The starting design is a nanobody that lies against a helical stretch of its target, a DUF4936 family protein from Massilia.

Target sequence: MFDLYVYYKVRDENADALEMYLRIMQAEVGAATGVYGEIRHRPESKDGLRTWMEIYPGAGEGFEAALKAAVQEAGILPLIEDARHAEVFVEPEPCA

Starting nanobody: QVQLVESGGGLVQPGGSLRLSCAASGFDFSKYSMYWVRQAPGKGPEWLSHMNSDGSTAKYTDSVKGRFTISRDNAKNTLYLQMNSLKPDDTAVYYCVAIGTRKPYLHYWGQGTQVTVSS

Predicted structure:
């Protein structure tokens, strides 16, 4: 069980389209896996680019593969400026 | 049962106008952001316009700004797209899309209506 954070840069003119497709993708992934994602972005843009963050709390075995497949079908890749950067986080103190 | 039903498509000459409607039923329309998306032959879907749930904000892709106007009537559960100065490149199937504004962000697609702009 882990939390997955995915971030990337988005041009301001692509933000509205991206939000629509990303919401659809996350809803479909949520229905398939039980993991419903969140969306955040930084409050400011710089030079027309804004950092966006997808958050997937409580991801499990197979989630990353399911997300990767969904991303290929969602139409979001042409709307982001750079590669998707994924980082995995776990609880700092495991219980026995 | 949830339905989104587009209407108002058809054949029109370049420079003409059409008004598309999208009738919603089976959900609380006033709680949904609404979008217009089109798909031309041999191309992927193209996001065109978005209107937030209370109708206070409208956004457009650059290729339709100034020519297309999104509006909604929450009392009639209907979304509209007024399309003016139509060009052959506007030929496509036009879809309305609804996305909820709260988790789990349910989404629905209409069946589409064909718009053909030809001499």
């Amino acid at each position: 069980m882990f939390d997955l954070y995915v971030y990337y840069k988005v041009r301001d003119e692509n933000a509205d389209a991206l939000e629509m497709y990303l919401r659809i993708m996350q809803a479909e992934v949520g229905a398939a896996t039980g993991v419903y994602g969140e969306i955040r972005h930084r409050p400011e843009s710089k030079d027309g680019l804004r950092t966006w963050m997808e958050i997937y709390p409580g991801a499990g075995e197979g989630f990353e593969a399911a997300l990767k497949a969904a991303v290929q079908e969602a139409g979001i890749l042409p709307l982001i400026e750079d590669a998707r950067h994924a980082e995995v986080f776990v609880e700092p103190e495991p219980c026995a | 049962q949830v339905q989104l039903v587009e209407s108002g498509g058809g054949l029109v000459q370049p420079g003409g106008s059409l008004r598309l409607s999208c009738a919603a039923s089976g959900f609380d329309f006033s709680k949904y952001s609404m979008y217009w998306v089109r798909q031309a032959p041999g191309k992927g879907p193209e996001w065109l316009s978005h209107m937030n749930s209370d109708g206070s904000t409208a956004k457009y892709t650059d290729s339709v700004k100034g020519r297309f106007t999104i509006s909604r009537d929450n009392a009639k559960n209907t979304l509209y797209l007024q399309m003016n100065s139509l060009k052959p490149d506007d030929t496509a199937v036009y879809y309305c899309v609804a996305i909820g504004t709260r988790k789990p962000y349910l989404h629905y697609w209409g069946q589409g209506t064909q718009v053909t702009v030809s001499s």

Residues are numbered sequentially along each chain, not by an antibody scheme. The nanobody's Y35, V37, W47 and I99 gather around target M20, while I99, H107 and W109 cover target I24. At the edges, binder K59 and K103 form salt bridges with target D16 and E38. All structures and binding effects described here come from computation, and none has been observed experimentally.

Swaps are always in the binder, and each mutant is built on and compared with the current lead, initially the starting design.

## Mutant 1

Problem: Binder K59 pairs with target D16, P104 touches Y36, Y105 touches R23, and H107 meets I24 and hydrogen-bonds to E28. What does K59R/P104G/Y105W/H107S do?

Solution: Predicted binding is much weaker, with no reliable pose. Glycine may loosen the CDR3 loop, and serine may be too short to reach E28.

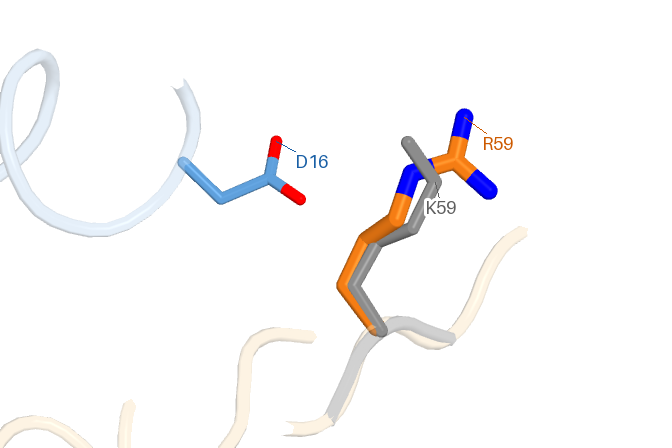
K59R near target D16, overlaid on the lead's pose, with the old side chain gray, the new one orange and target residues blue. Dashes in these pictures mark polar contacts in a single prediction; some don't hold up in repeat predictions, and the text doesn't count them.

## Mutant 2

Problem: Binder D28, S33 and G100 make no lasting target contact, while H107 meets I24 and E28. How does D28T/S33Y/G100L/H107Y fare?

Solution: It comes out far behind in the prediction. The model finds no convincing placement, so there are no contacts to explain why.

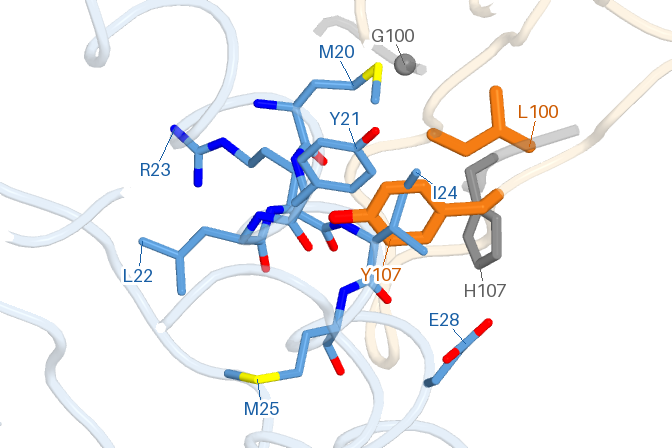
H107Y and G100L overlaid on the lead's pose, near target M20, R23, I24 and E28.

## Mutant 3

Problem: Binder Y35 rests on target M20, H50 has no steady partner, and H107 meets I24 and E28. What follows from Y35N/H50K/H107Y?

Solution: Predicted binding is much stronger, and this becomes the current lead. K50 forms salt bridges with target D16 and E19, while K59 gives up its own. Y107 keeps histidine's contacts and adds A27. N35 still touches M20, now joined by binder V97. Better charge pairing and closer packing probably help, though no swap is tested alone.

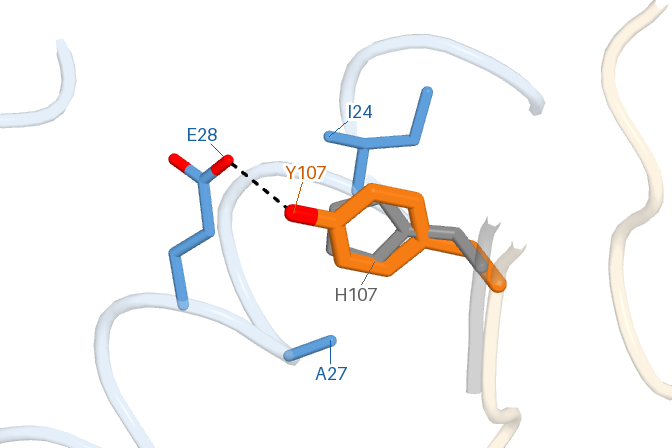
H107Y beside target I24, A27 and E28.

## Mutant 4

Problem: Binder N35 touches target M20, I99 spans M20, R23 and I24, and P104 meets Y36. Where does N35G/I99P/P104R leave the design?

Solution: It is far less likely to bind, by the model, and has no trustworthy pose. Glycine and proline may strip away the cover around M20.

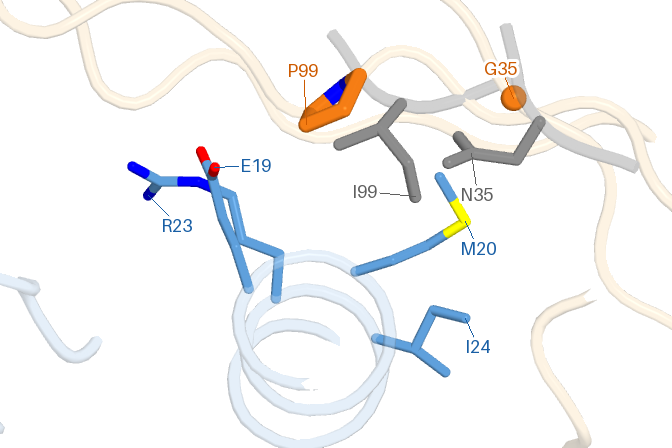
I99P and N35G with target E19, M20, R23 and I24.

## Mutant 5

Problem: Binder I99 and Y107 flank target I24, and Y105 lies against R23. What is the effect of I99V/Y105D/Y107N?

Solution: The mutant falls far behind in the prediction and lacks a settled pose. All three side chains shrink, plausibly leaving the helix underpacked.

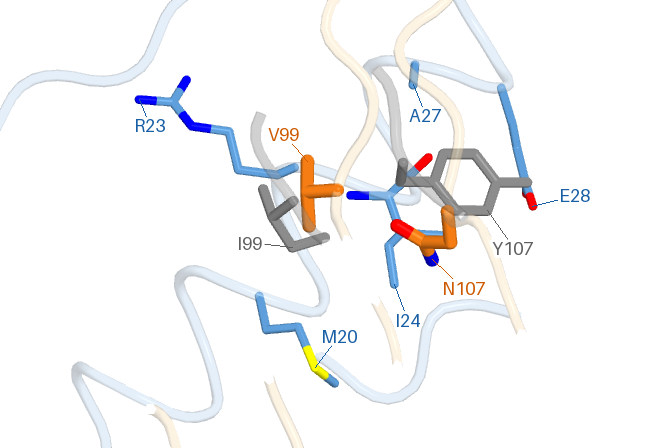
Y107N and I99V overlaid on the lead's pose, near target M20, I24 and E28.

## Mutant 6

Problem: Binder N35 and I99 share target M20, and Y107 covers I24, A27 and E28. What happens with N35S/I99F/Y107R?

Solution: Predicted binding is much weaker, and the placement is uncertain. Arginine could in principle pair with E28, but may replace the ring's packing poorly, while phenylalanine may crowd the center.

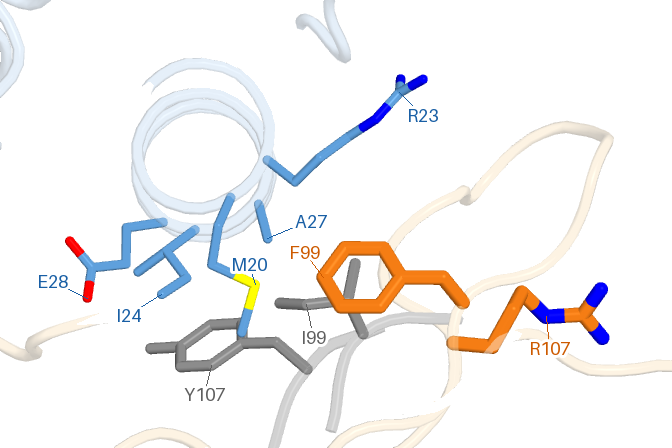
I99F and Y107R with target M20, R23, I24, A27 and E28.

## Mutant 7

Problem: Binder K59 touches target D16, I99 the helix center, P104 Y36, and Y105 R23. How does K59H/I99L/P104L/Y105D compare?

Solution: By the model, it is much less likely to bind, with no dependable pose. Leucine branches differently from isoleucine, which might matter, but four swaps obscure the cause.

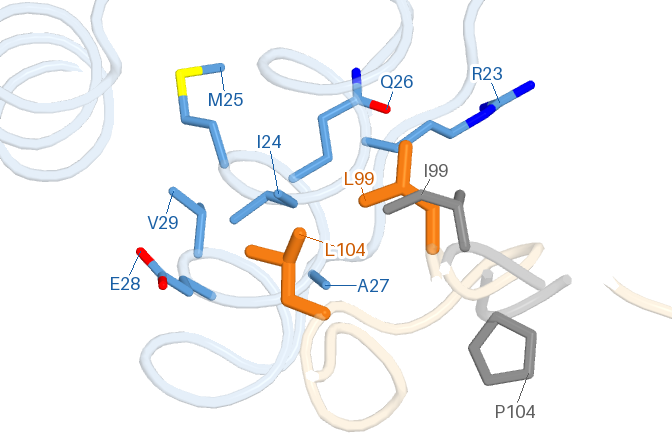
I99L and P104L overlaid on the lead's pose, near target R23, I24, A27 and E28.

## Mutant 8

Problem: Binder N35 meets target M20, Y105 meets R23, and Y107 hydrogen-bonds to E28. What comes of N35Y/Y105H/Y107N?

Solution: It lands far behind in the prediction, without a clear pose. Restoring bulk at 35 while removing the ring at 107 may undo the lead's closer fit.

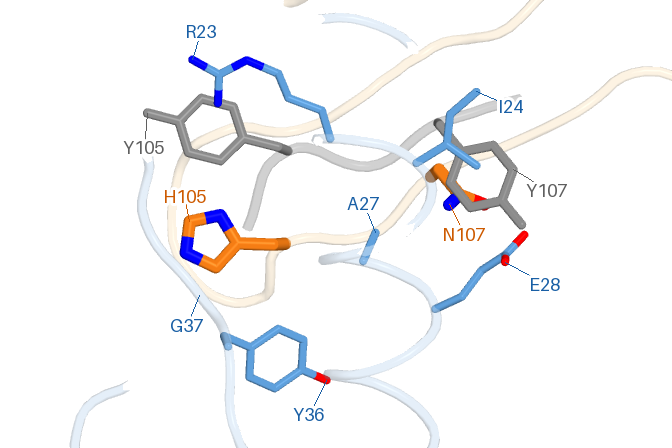
Y107N and Y105H with target R23, I24, E28 and Y36.

## Mutant 9

Problem: Binder N35 and I99 lie on target M20, and P104 on Y36. What does the model make of N35S/I99V/P104A?

Solution: Predicted binding is far weaker, and no pose is convincing. Each swap is modest, but together they may leave gaps and relax CDR3.

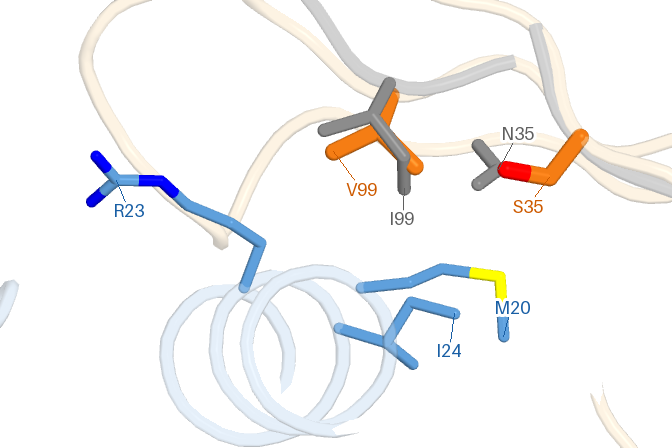
I99V and N35S overlaid on the lead's pose, near target M20, R23 and I24.

## Mutant 10

Problem: Binder K59 contacts target D16, V97 contacts M20, and Y105 contacts R23. How does K59T/V97Y/Y105K turn out?

Solution: The model rates it far less likely to bind and cannot place it reliably. Tyrosine may be too large beside M20, and lysine could repel R23.

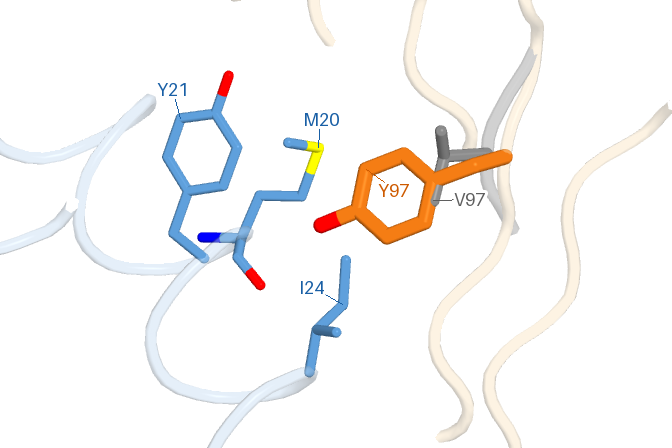
V97Y overlaid on the lead's pose, near target M20, Y21 and I24.

## Mutant 11

Problem: Binder K31, S33 and G100 have no steady target contacts, and Y105 leans on R23. What does K31D/S33Y/G100L/Y105P bring?

Solution: It comes out ahead in the prediction and becomes the current lead. Y33 and the unchanged T101 now pack against target R23, and P105 meets A27 and Y36. D31 and L100 make no lasting contact, and K103 keeps its salt bridge to E38 but stops packing there. Proline may shape the loop while Y33 takes over at R23. S33Y and G100L also appear in mutant 2, so their value seems to depend on the accompanying residues.

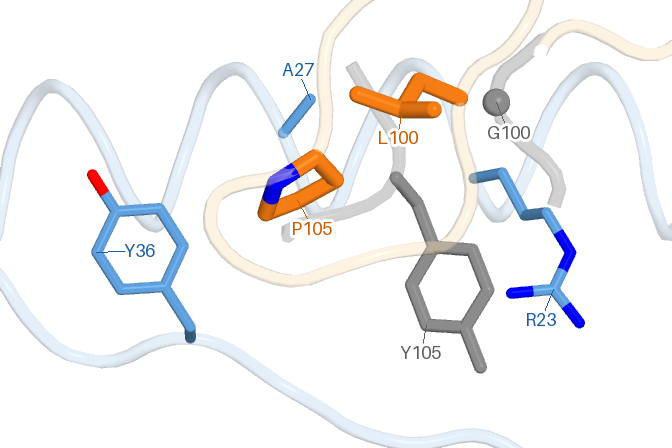
Y105P and G100L with target R23, A27 and Y36.

## Mutant 12

Problem: Binder Y33 lies on target R23, N35 on M20, and K50 bridges D16 and E19. What results from Y33W/N35Y/K50N?

Solution: Predicted binding is much weaker, and the nanobody shifts. W33 and N50 have no steady partners. Y35 touches M20, but binder V97 loses M20 and Y107 loses A27. The missing salt bridges and added bulk probably both contribute.

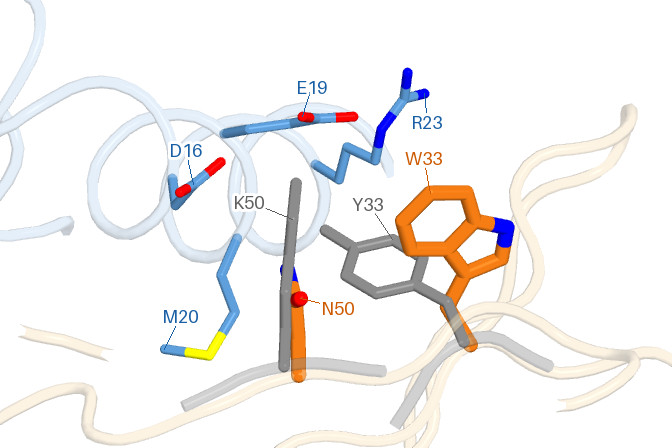
Y33W and K50N with target D16, E19, M20 and R23.

## Mutant 13

Problem: Binder Y33 and T101 touch target R23, and K103 pairs with E38. Where does Y33F/T101Q/K103D stand?

Solution: It trails far behind in the prediction, with no secure pose. Aspartate at 103 would face the like-charged E38, a plausible but unisolated cause.

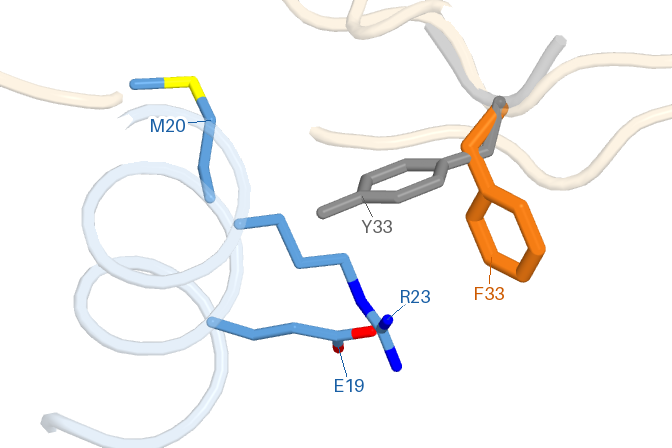
Y33F overlaid on the lead's pose, near target E19, M20 and R23.

## Mutant 14

Problem: Binder K50 bridges target D16 and E19, T101 touches R23, L106 has no steady partner, and Y107 covers I24, A27 and E28. What about K50H/T101R/L106A/Y107H?

Solution: This mutant is much less likely to bind, by the model, and its pose is unresolved. The histidines reverse two swaps from mutant 3, probably sacrificing charge pairing and reach.

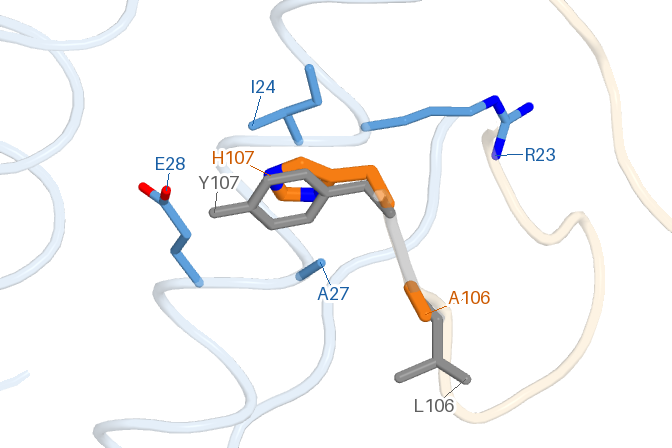
Y107H and L106A overlaid on the lead's pose, near target R23, I24, A27 and E28.

## Mutant 15

Problem: Binder I99 and Y107 share target I24, and P105 meets A27 and Y36. How does I99V/P105Y/Y107D perform?

Solution: Predicted binding is far weaker, with no credible placement. Aspartate at 107 removes the ring and may repel target E28.

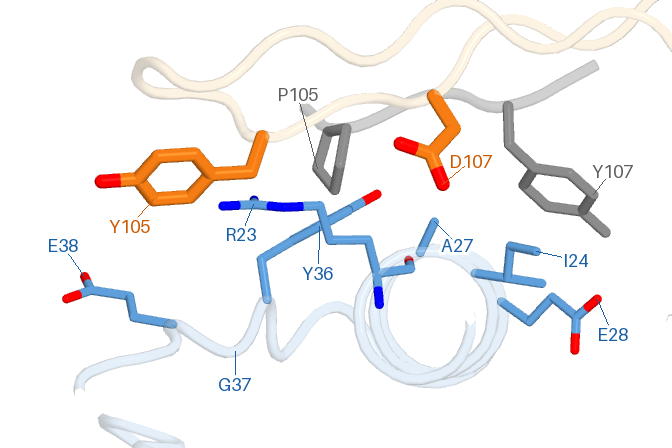
P105Y and Y107D with target I24, A27, E28 and Y36.

## Mutant 16

Problem: Binder K50 pairs with target D16 and E19, I99 and T101 touch R23, and I99 and Y107 cover I24. What does K50R/I99T/T101F/Y107R change?

Solution: The design drops far behind in the prediction and has no firm pose. Position 50 stays positive, but more polar residues at 99 and 107 may suit the hydrophobic patch poorly.

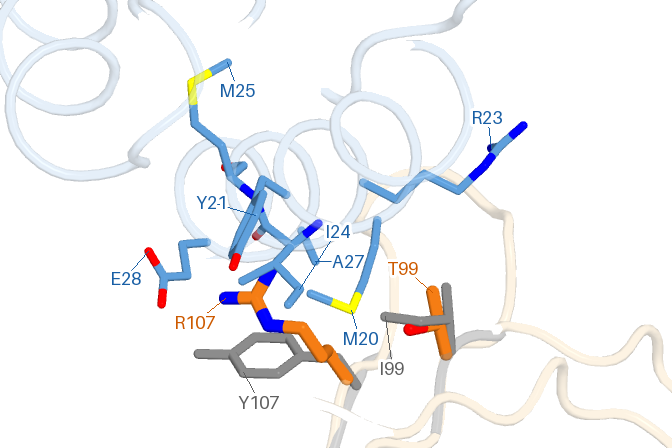
Y107R and I99T overlaid on the lead's pose, near target M20, I24 and E28.

## Mutant 17

Problem: Binder K50 bridges target D16 and E19, V97 touches M20, P104 Y36, and Y107 I24, A27 and E28. What is expected of K50V/V97L/P104I/Y107R?

Solution: By the model, binding is far less likely, and no pose holds up. Valine cannot form salt bridges, and losing the ring at 107 may add to the cost.

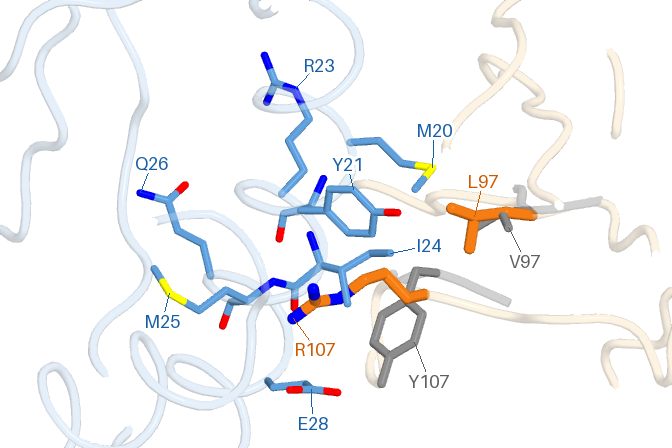
Y107R and V97L overlaid on the lead's pose, near target M20, I24 and E28.

## Mutant 18

Problem: Binder Y33 and T101 rest on target R23, and N35 on M20. How does Y33W/N35Y/T101K do?

Solution: Predicted binding is weaker. K101 gains a salt bridge to target E19 but packs against the like-charged R23. As in mutant 12, W33 has no steady contact, and Y35 touches M20 while V97 loses it. That mutant's larger drop suggests K50 matters, although position 101 also differs.

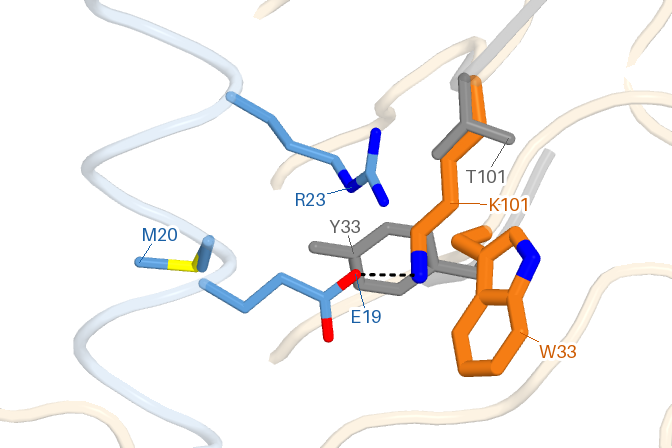
T101K and Y33W with target E19, M20 and R23.

## Mutant 19

Problem: Binder I99 spans target M20, R23 and I24, T101 touches R23, and P104 meets Y36. What does I99Y/T101L/P104V yield?

Solution: It comes out far behind in the prediction, lacking a reliable pose. Tyrosine may not fit isoleucine's space, and valine may brace the loop less well than proline.

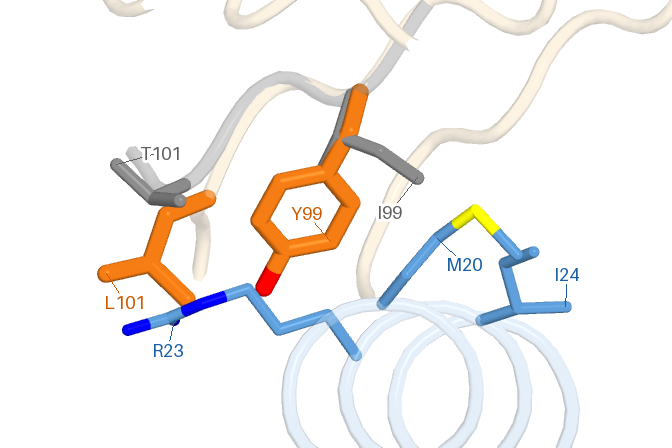
I99Y and T101L overlaid on the lead's pose, near target M20, R23 and I24.

## What the target wants

The best design is mutant 11, which carries K31D/S33Y/Y35N/H50K/G100L/Y105P/H107Y. Its modelled interface is confident, and its predicted binding is much stronger than the start's.

Final nanobody: QVQLVESGGGLVQPGGSLRLSCAASGFDFSDYYMNWVRQAPGKGPEWLSKMNSDGSTAKYTDSVKGRFTISRDNAKNTLYLQMNSLKPDDTAVYYCVAILTRKPPLYYWGQGTQVTVSS

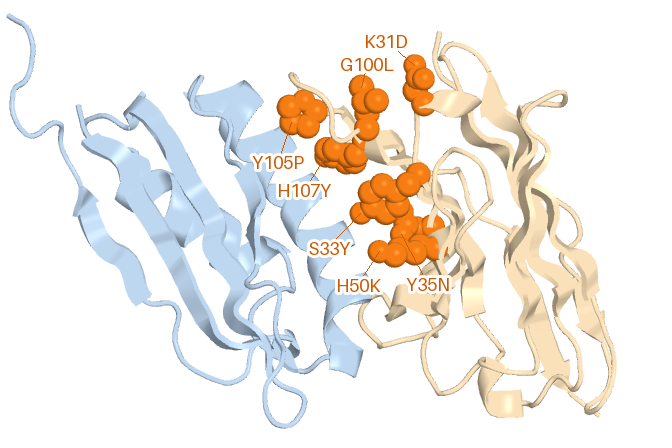
The final complex, with the target pale blue, the binder pale orange and side chains that differ from the start as orange spheres.

The predictions favor close, largely hydrophobic packing on target M20 and I24, supplied by binder V37, W47, V97, I99 and W109, with a compact asparagine at 35. Around this center, they favor lysine at 50 for target D16 and E19, lysine at 103 for E38, and tyrosine at 107 to cover I24 and A27 and hydrogen-bond to E28. Binder Y33 and T101 accommodate R23, and prolines at 104 and 105 meet Y36.

Since swaps always come in groups, the cautions are inferences. The predictions disfavor replacing I99 or P104, adding bulk at 35 or 97, giving up K50 or Y107, and placing like charges beside target R23, E28 or E38.